Side-chain choices in a minibinder against a DUF4178 domain-containing protein

A tryptophan near the end of the target chain stood out at the binding site, with an arginine beside it and a patch of valine and leucine nearby. The target was a DUF4178 domain-containing protein, or possibly one domain of it, and its partner was a 63-residue minibinder. All structures and binding outcomes here were computed from models of the complex rather than measured.

Target sequence: MNPGKVLPGEIVLAERGGWQVVADSETVYVLNLSGTRWDIGWLYGNPCGALVTADENYVVVVGCGVLVADLTCFGEEVAPGETWAQTPAVHLLASPGEHWFFEGVYEGSSPGAVQVVADLGGEHAGVYELVLSTLALVPRWRERW

Starting binder: MEPITVNGKEYLIVYSPDYDEYIIFEIENGRLRLLAFVTKEELEELLEAGNLDVAPNSKYLAR

In silico complex, binder last:
Amino acid sequence: MNPGKVLPGEIVLAERGGWQVVADSETVYVLNLSGTRWDIGWLYGNPCGALVTADENYVVVVGCGVLVADLTCFGEEVAPGETWAQTPAVHLLASPGEHWFFEGVYEGSSPGAVQVVADLGGEHAGVYELVLSTLALVPRWRERW
Amino acid sequence: MEPITVNGKEYLIVYSPDYDEYIIFEIENGRLRLLAFVTKEELEELLEAGNLDVAPNSKYLAR
């Protein structure tokens, strides 16, 4: 098997286990070991960070907004090469139209969560725990201006 | 909320009163990189050791 190849000019944002997350400018792909690539959408201004959760059930990509992909749906139900951005497996939240801009995404306090850092000086500046089962952004610290 | 310099690197440390914890960020190219959540005791230990460059590990991030 030829694992999903990172193409020339693509940036690897994260990798864990059998998964890689790559970006081609603003467009985000998830790659598995069998050589399959899923277009999971895009983030305006290019993604700046990504994380495959420790249980390998989710990919989270941040930048101007947050993309969340449920990896348990990938490979068995939708053909490779189609965009997943409009399926129930992929969610876009915390949009730049609501002034959500993020600097990074990190391991959460539990397997079902990740931590995201919103840009310092911005309207939402702080650290939030993103609970993956509900997609709730729960403040852990906010810079109250 | 003032950055501090330790061993030539800049850090921002903020107190989260709701969780009674300190959050350590590294400042890199004007951006924050989350390093750790620590108790007051743990922060004092890191400062006393002169090393806030905590490698990502589950103990500090998984708090």

In the starting model, binder residues Met1, Val14, Ser16 and Ile23 gathered around that tryptophan, Trp141, while the binder's Tyr19, Glu21 and Phe37 met the arginine, Arg140. The binder's fourth strand made backbone hydrogen bonds to target Glu103 and Tyr106. Each design was made from, and compared with, the best sequence so far, called the parent sequence. Mutations always refer to the binder.

The first design carried Y19W, and predicted binding rose. The tyrosine in this binder loop had rested against target Arg140, and tryptophan did likewise, perhaps offering the flat guanidinium group a better stacking surface. Elsewhere, binder Leu61 gained contact with target Tyr106, and binder Leu34 lost contact with target Gln115. This became the parent sequence.

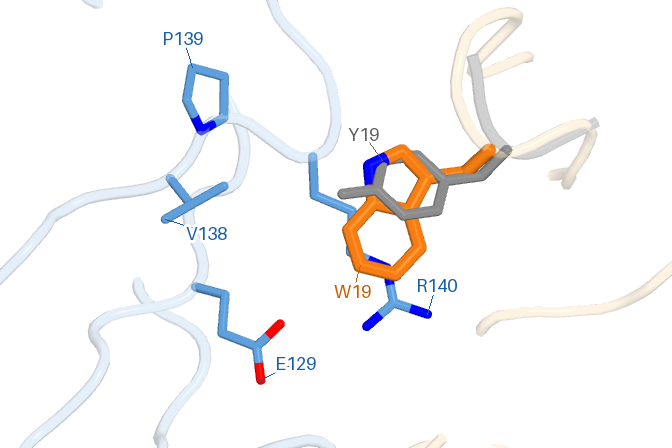
Y19W beside target Arg140 and Pro139, with the old side chain gray, the new one orange and target residues blue. The close-ups each come from a single predicted structure, whose polar contacts are dashed; the discussion ignores those that don't recur across predictions.

The S16D/A62D form was predicted to grip the target far less tightly. Ser16, on the binder's second strand, had hydrogen-bonded to the backbone of target Arg140 and touched Trp141, whereas Ala62, in a binder loop, had only grazed target residues Glu107 to Ser109. With both aspartates present, no reliable complex emerged, and this design alone could not apportion the loss.

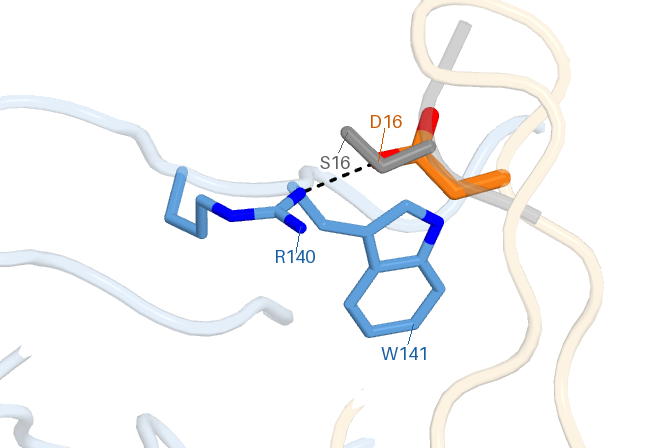
S16D, one mutation of the pair, near target Arg140 and Trp141.

Variant L32K gave a loss in predicted affinity. Leucine on the binder's fourth strand had leaned on target Leu120. Lysine preserved that contact and added a backbone hydrogen bond to target Glu103, so the likely cost was placing a charged side chain against a nonpolar neighbor.

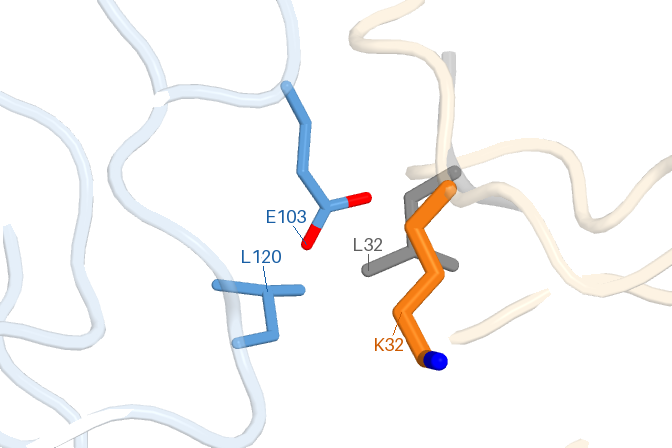
L32K alongside target Glu103 and Leu120.

Given L12F/F37V, modeled binding dropped. On the binder's second strand, Leu12 had scarcely reached target Leu120, but its phenylalanine replacement met Val127, Arg140 and Trp141. On the fourth strand, binder Phe37 had covered target Gln115, Val127 and Arg140, and valine held none of them steadily. The binder also sat differently on the target, so the new ring may have been an imperfect substitute for the old, though neither mutation was tested alone.

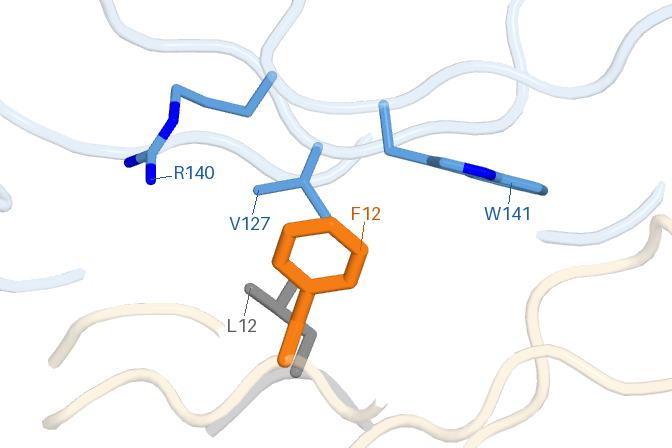
L12F with target Val127, Arg140 and Trp141, the old binder superimposed on the new pose.

The V14E form was expected to hold the target less tightly. Both valine and glutamate at this second-strand position lay against target Trp141. The contact survived, but a carboxylate partly shielded from water by an indole ring probably paid a penalty that valine avoided.

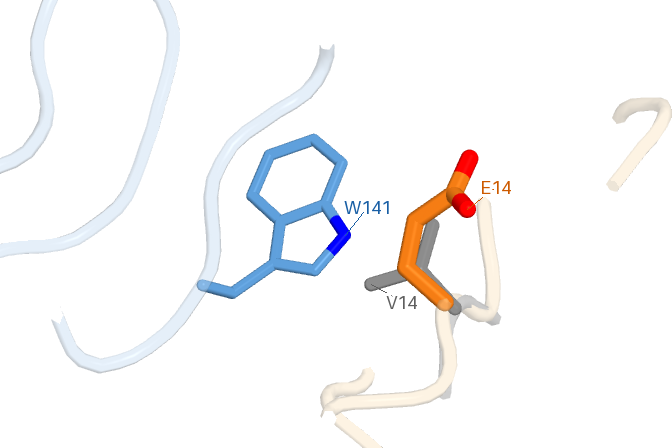
V14E next to target Trp141.

Variant S16D, now on its own, brought a large loss in predicted affinity. Serine had bonded to the backbone of target Arg140 beside Trp141, and with aspartate the binder could not be placed reliably. A hydroxyl can donate a hydrogen bond and a carboxylate cannot, which suggested a need for a neutral donor. This mutation could by itself have accounted for the earlier S16D/A62D result.

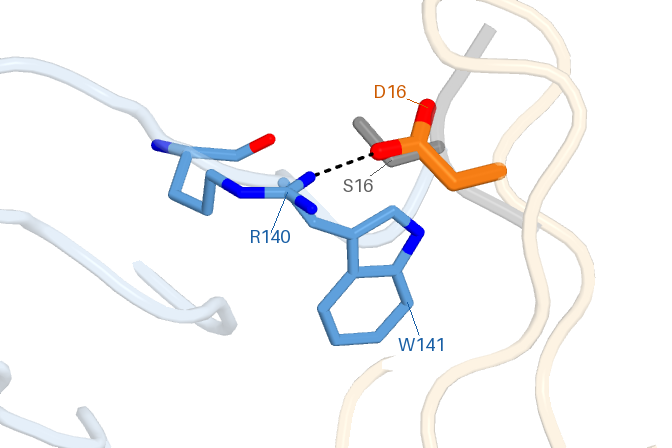
The single mutation S16D with target Arg140 and Trp141.

With D18A, computed binding fell sharply. Asp18, in a binder loop, had only brushed target Trp145, yet the alanine variant had no dependable bound arrangement. The contacts did not explain this, although aspartate often helps hold a turn in shape.

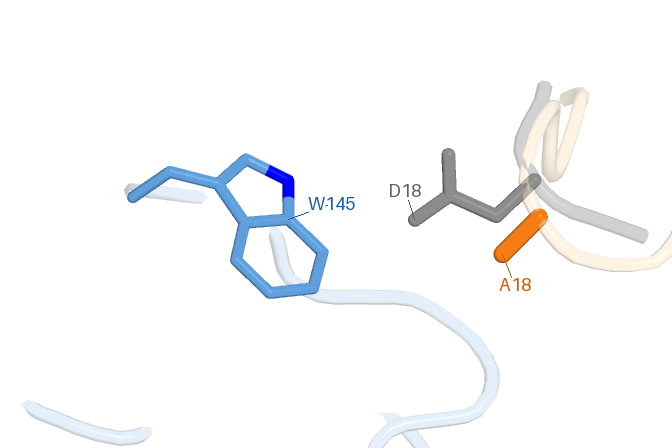
D18A near target Trp145.

The M1R/W19F form was predicted to grip more tightly. Binder Met1 had no stable target contact in the parent sequence, whereas arginine at this chain end formed a salt bridge with target Glu143. In the loop, binder Phe19 lay on target Arg140 as tryptophan had. The new charge pair was a plausible source of the gain, but the two effects were not separated. Both mutations were carried forward.

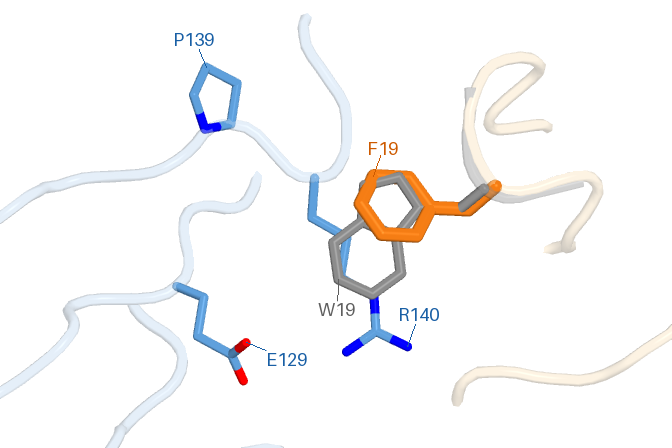
W19F, one mutation of the pair, with target Glu129, Pro139 and Arg140.

Variant A62D showed a large predicted loss of affinity. The loop alanine had lightly touched target Gly108 and Ser109, while aspartate found no lasting partner. Neighboring binder Arg63 also lost its backbone hydrogen bond to target Arg140, suggesting that the charge had displaced the binder's tail.

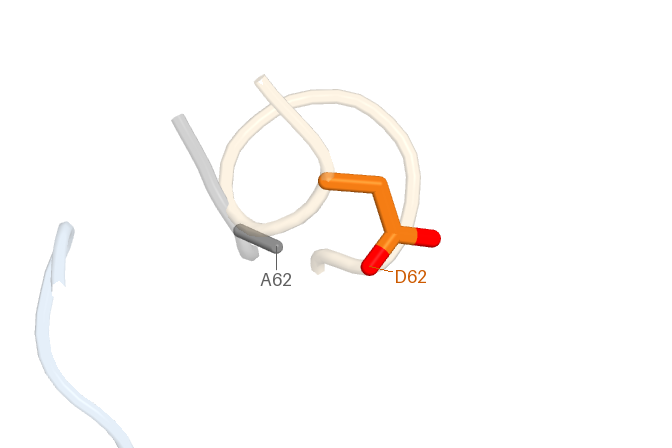
A62D with the old binder superimposed on the new pose and no target residue close enough to be drawn.

Predicted binding, given E21I/A62V, dropped steeply. Glu21 on the binder's third strand had formed a salt bridge with target Arg140, and isoleucine made no consistent contact. Binder Val62 skimmed target Gly108 and Ser109 much as alanine had, while binder Leu32 stopped packing against target Glu103. The missing salt bridge seemed the likelier cause, but the paired change left that unproven.

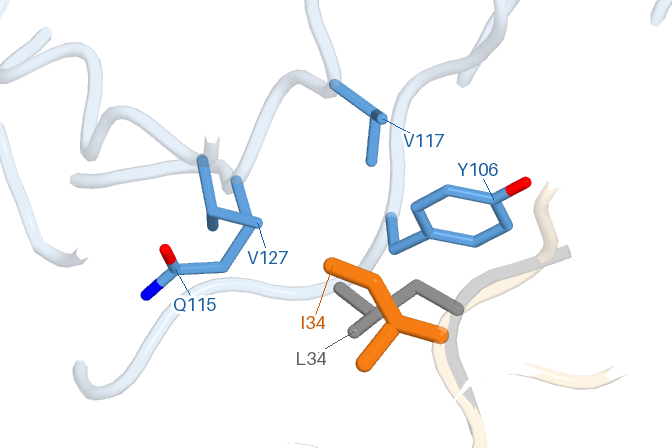
L34I with target Tyr106, Gln115, Val117 and Val127.



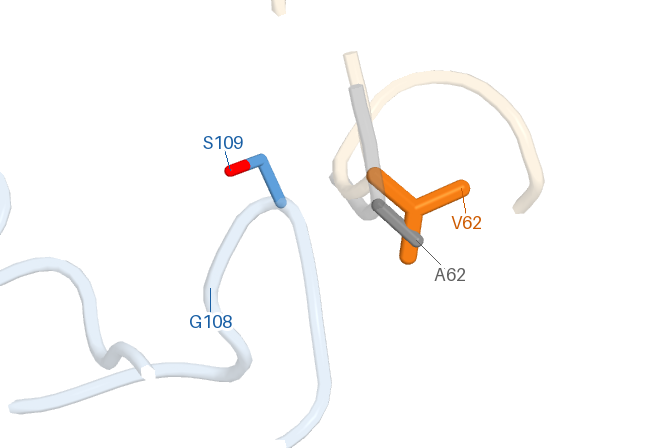
A62V, one mutation of the pair, beside target Gly108 and Ser109.

Just before that double mutant, the L34I form had been tried on the same parent sequence, and it was predicted to grip far less tightly. Leu34, on the binder's fourth strand, had made a backbone hydrogen bond to target Tyr106 and nestled against Tyr106 and Val117. Isoleucine gave no trustworthy complex. Since the two side chains have the same size and similar hydrophobicity, branching next to the backbone probably spoiled the fit.

Variant F37Y produced a large loss in predicted affinity. The added hydroxyl on this fourth-strand ring came with a hydrogen bond to target Gln115, and the ring still met Gln115 and Arg140, but it no longer reached Val127. Binder Asn57 picked up a contact with target Glu107. The new interactions apparently could not repay the loss of nonpolar packing.

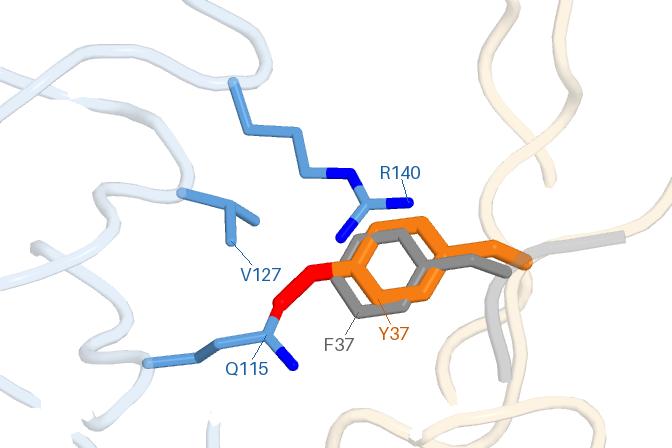
F37Y among target Gln115, Val127 and Arg140.

With L32V, modeled binding rose. Valine kept leucine's packing against target Glu103 and Leu120, although the backbone hydrogen bond to Glu103 disappeared. The contacts therefore offered no clear explanation, but valine's preference for strand conformations may have steadied the binder's fourth strand. The mutation joined the parent sequence.

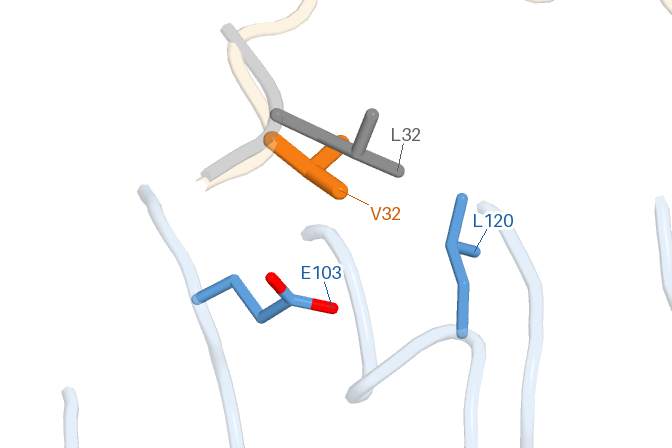
L32V beside target Glu103 and Leu120.

The L34F form was expected to hold the target far less tightly. Leucine had fitted against target Tyr106 and Val117 while bonding to Tyr106 through the backbone, and phenylalanine left the binder without a credible placement. The rigid ring was probably too bulky for that space.

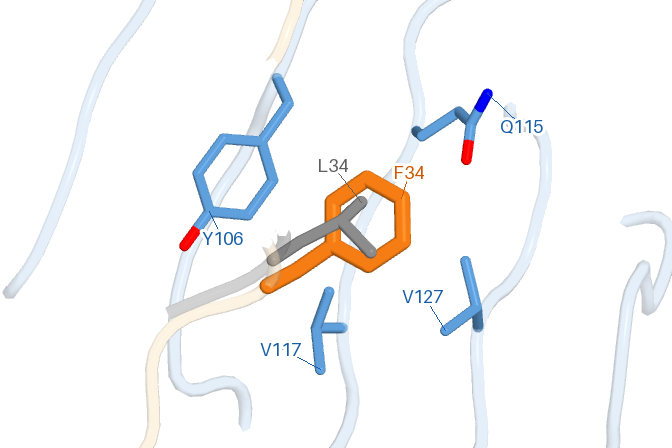
L34F with target Tyr106, Gln115, Val117 and Val127.

Variant F37Y, made this time on the parent sequence containing Val32, again gave a large predicted loss. Tyrosine once more bonded to target Gln115 and gave up Val127, and binder Ile23 lost its contact with that valine too. The repetition strengthened the inference that this spot suited a ring without a polar tip.

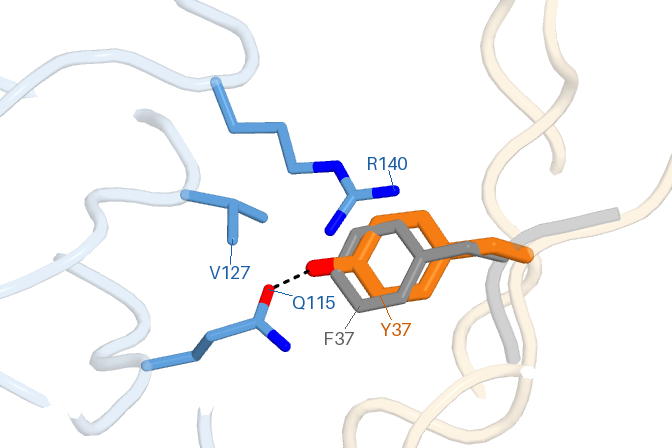
F37Y in the Val32 binder, with target Gln115, Val127 and Arg140.

Given S16N, predicted binding stayed about level. Asparagine retained serine's hydrogen bond to the backbone of target Arg140 and its contact with Trp141. Binder Leu61 gained a backbone hydrogen bond to target Gln115, while binder Ile23 parted from target Val127. Asparagine resembles aspartate in shape but is a neutral donor, so size was unlikely to have been aspartate's problem. The parent sequence kept serine.

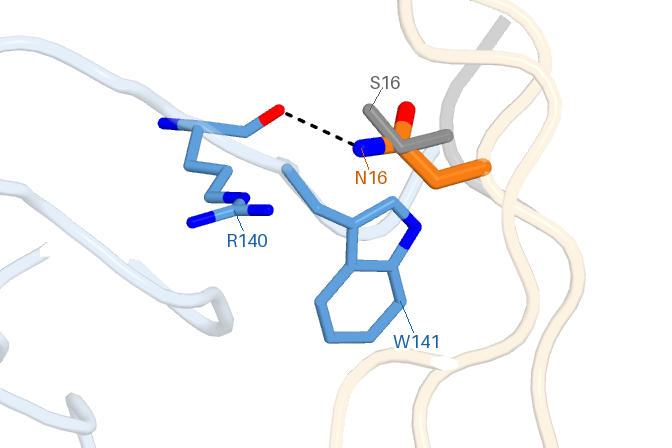
S16N next to target Arg140 and Trp141.

The L34Y form was computed to grip much less tightly. In place of leucine's packing on target Tyr106 and Val117 and its backbone bond to Tyr106, there was no convincing bound structure. As with phenylalanine, an aromatic ring seemed the wrong shape for this position.

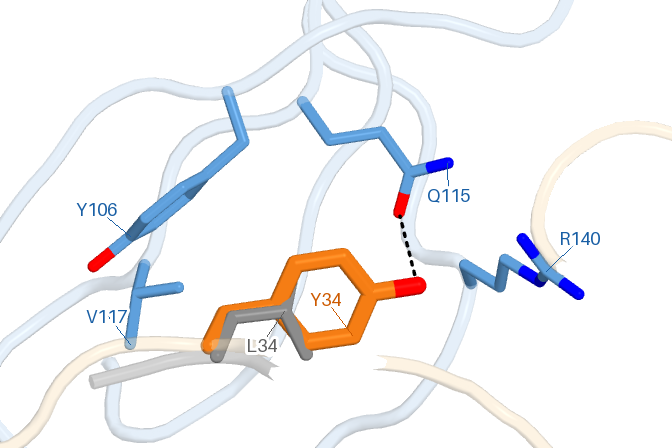
L34Y with target Tyr106, Gln115, Val117 and Arg140.

Variant V32L/L34M led to a large loss in predicted affinity. Binder Leu32 touched target Glu103 and Leu120 as valine had. Binder Met34 kept leucine's interactions and extended to target Gln115 and Val127, but binder Phe25 and Arg33 lost contact with target Trp141 and Tyr106, respectively. The longer methionine may have disturbed its neighbors, although the design also undid a favorable mutation, so methionine could not take all the blame.

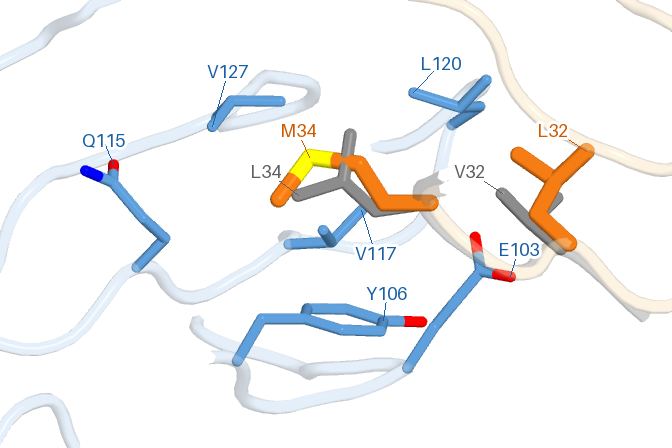
V32L/L34M with target Glu103, Tyr106, Gln115, Val117, Leu120 and Val127.

With F37L, modeled binding fell markedly. Leucine retained phenylalanine's contact with target Arg140 but reached neither Gln115 nor Val127. New packing of binder Glu21 on target Arg140, and of binder Leu34 on target Gln115, did not compensate. Hydrophobicity alone appeared insufficient without the ring's reach.

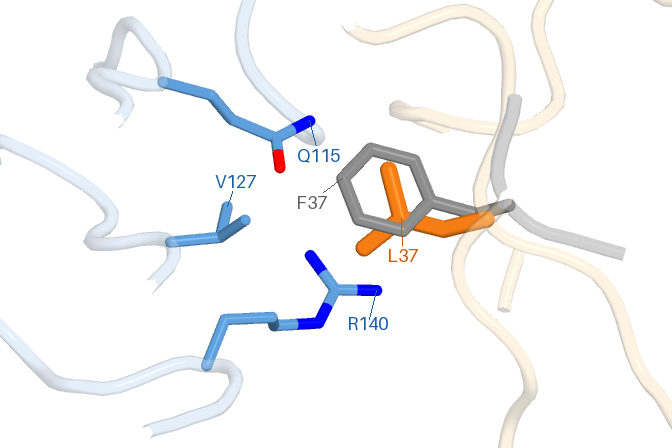
F37L among target Gln115, Val127 and Arg140.

The best design overall was the one made by L32V. It differed from the start by M1R/Y19F/L32V, had a confidently modeled interface, and was predicted to bind far better than the starting binder.

Final binder: REPITVNGKEYLIVYSPDFDEYIIFEIENGRVRLLAFVTKEELEELLEAGNLDVAPNSKYLAR

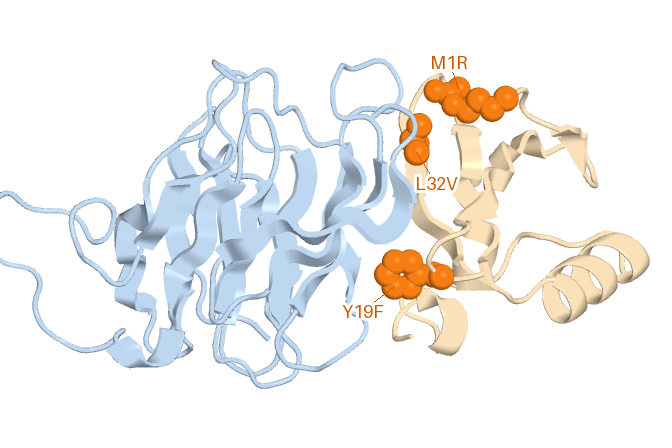
The whole final complex, with the target pale blue, the binder pale orange and the side chains that differ from the start as orange spheres.

The predictions favored a binder that covered the target's Val117, Leu120, Val127 and Trp141 with closely fitted nonpolar side chains, supplied here by Val14, Ile23, Phe25, Val32, Leu34 and Phe37. Binder positions 34 and 37 were especially exacting, with leucine preferred against target Tyr106 and Val117, and phenylalanine across target Gln115, Val127 and Arg140. Around target Arg140, the favored binders had a small neutral hydrogen-bond donor at position 16, an aromatic ring at 19 and a glutamate at 21. Valine was preferred at binder position 32, and arginine at position 1 paired with target Glu143, although the evidence for positions 1 and 21 came only from double mutants.

The predictions disfavored acidic residues at binder positions 14, 16 and 62, lysine at 32, alanine in place of Asp18, isoleucine or an aromatic ring at 34, and a hydroxyl or a smaller side chain at 37. An extra hydrogen bond did not make up for a poorer nonpolar fit.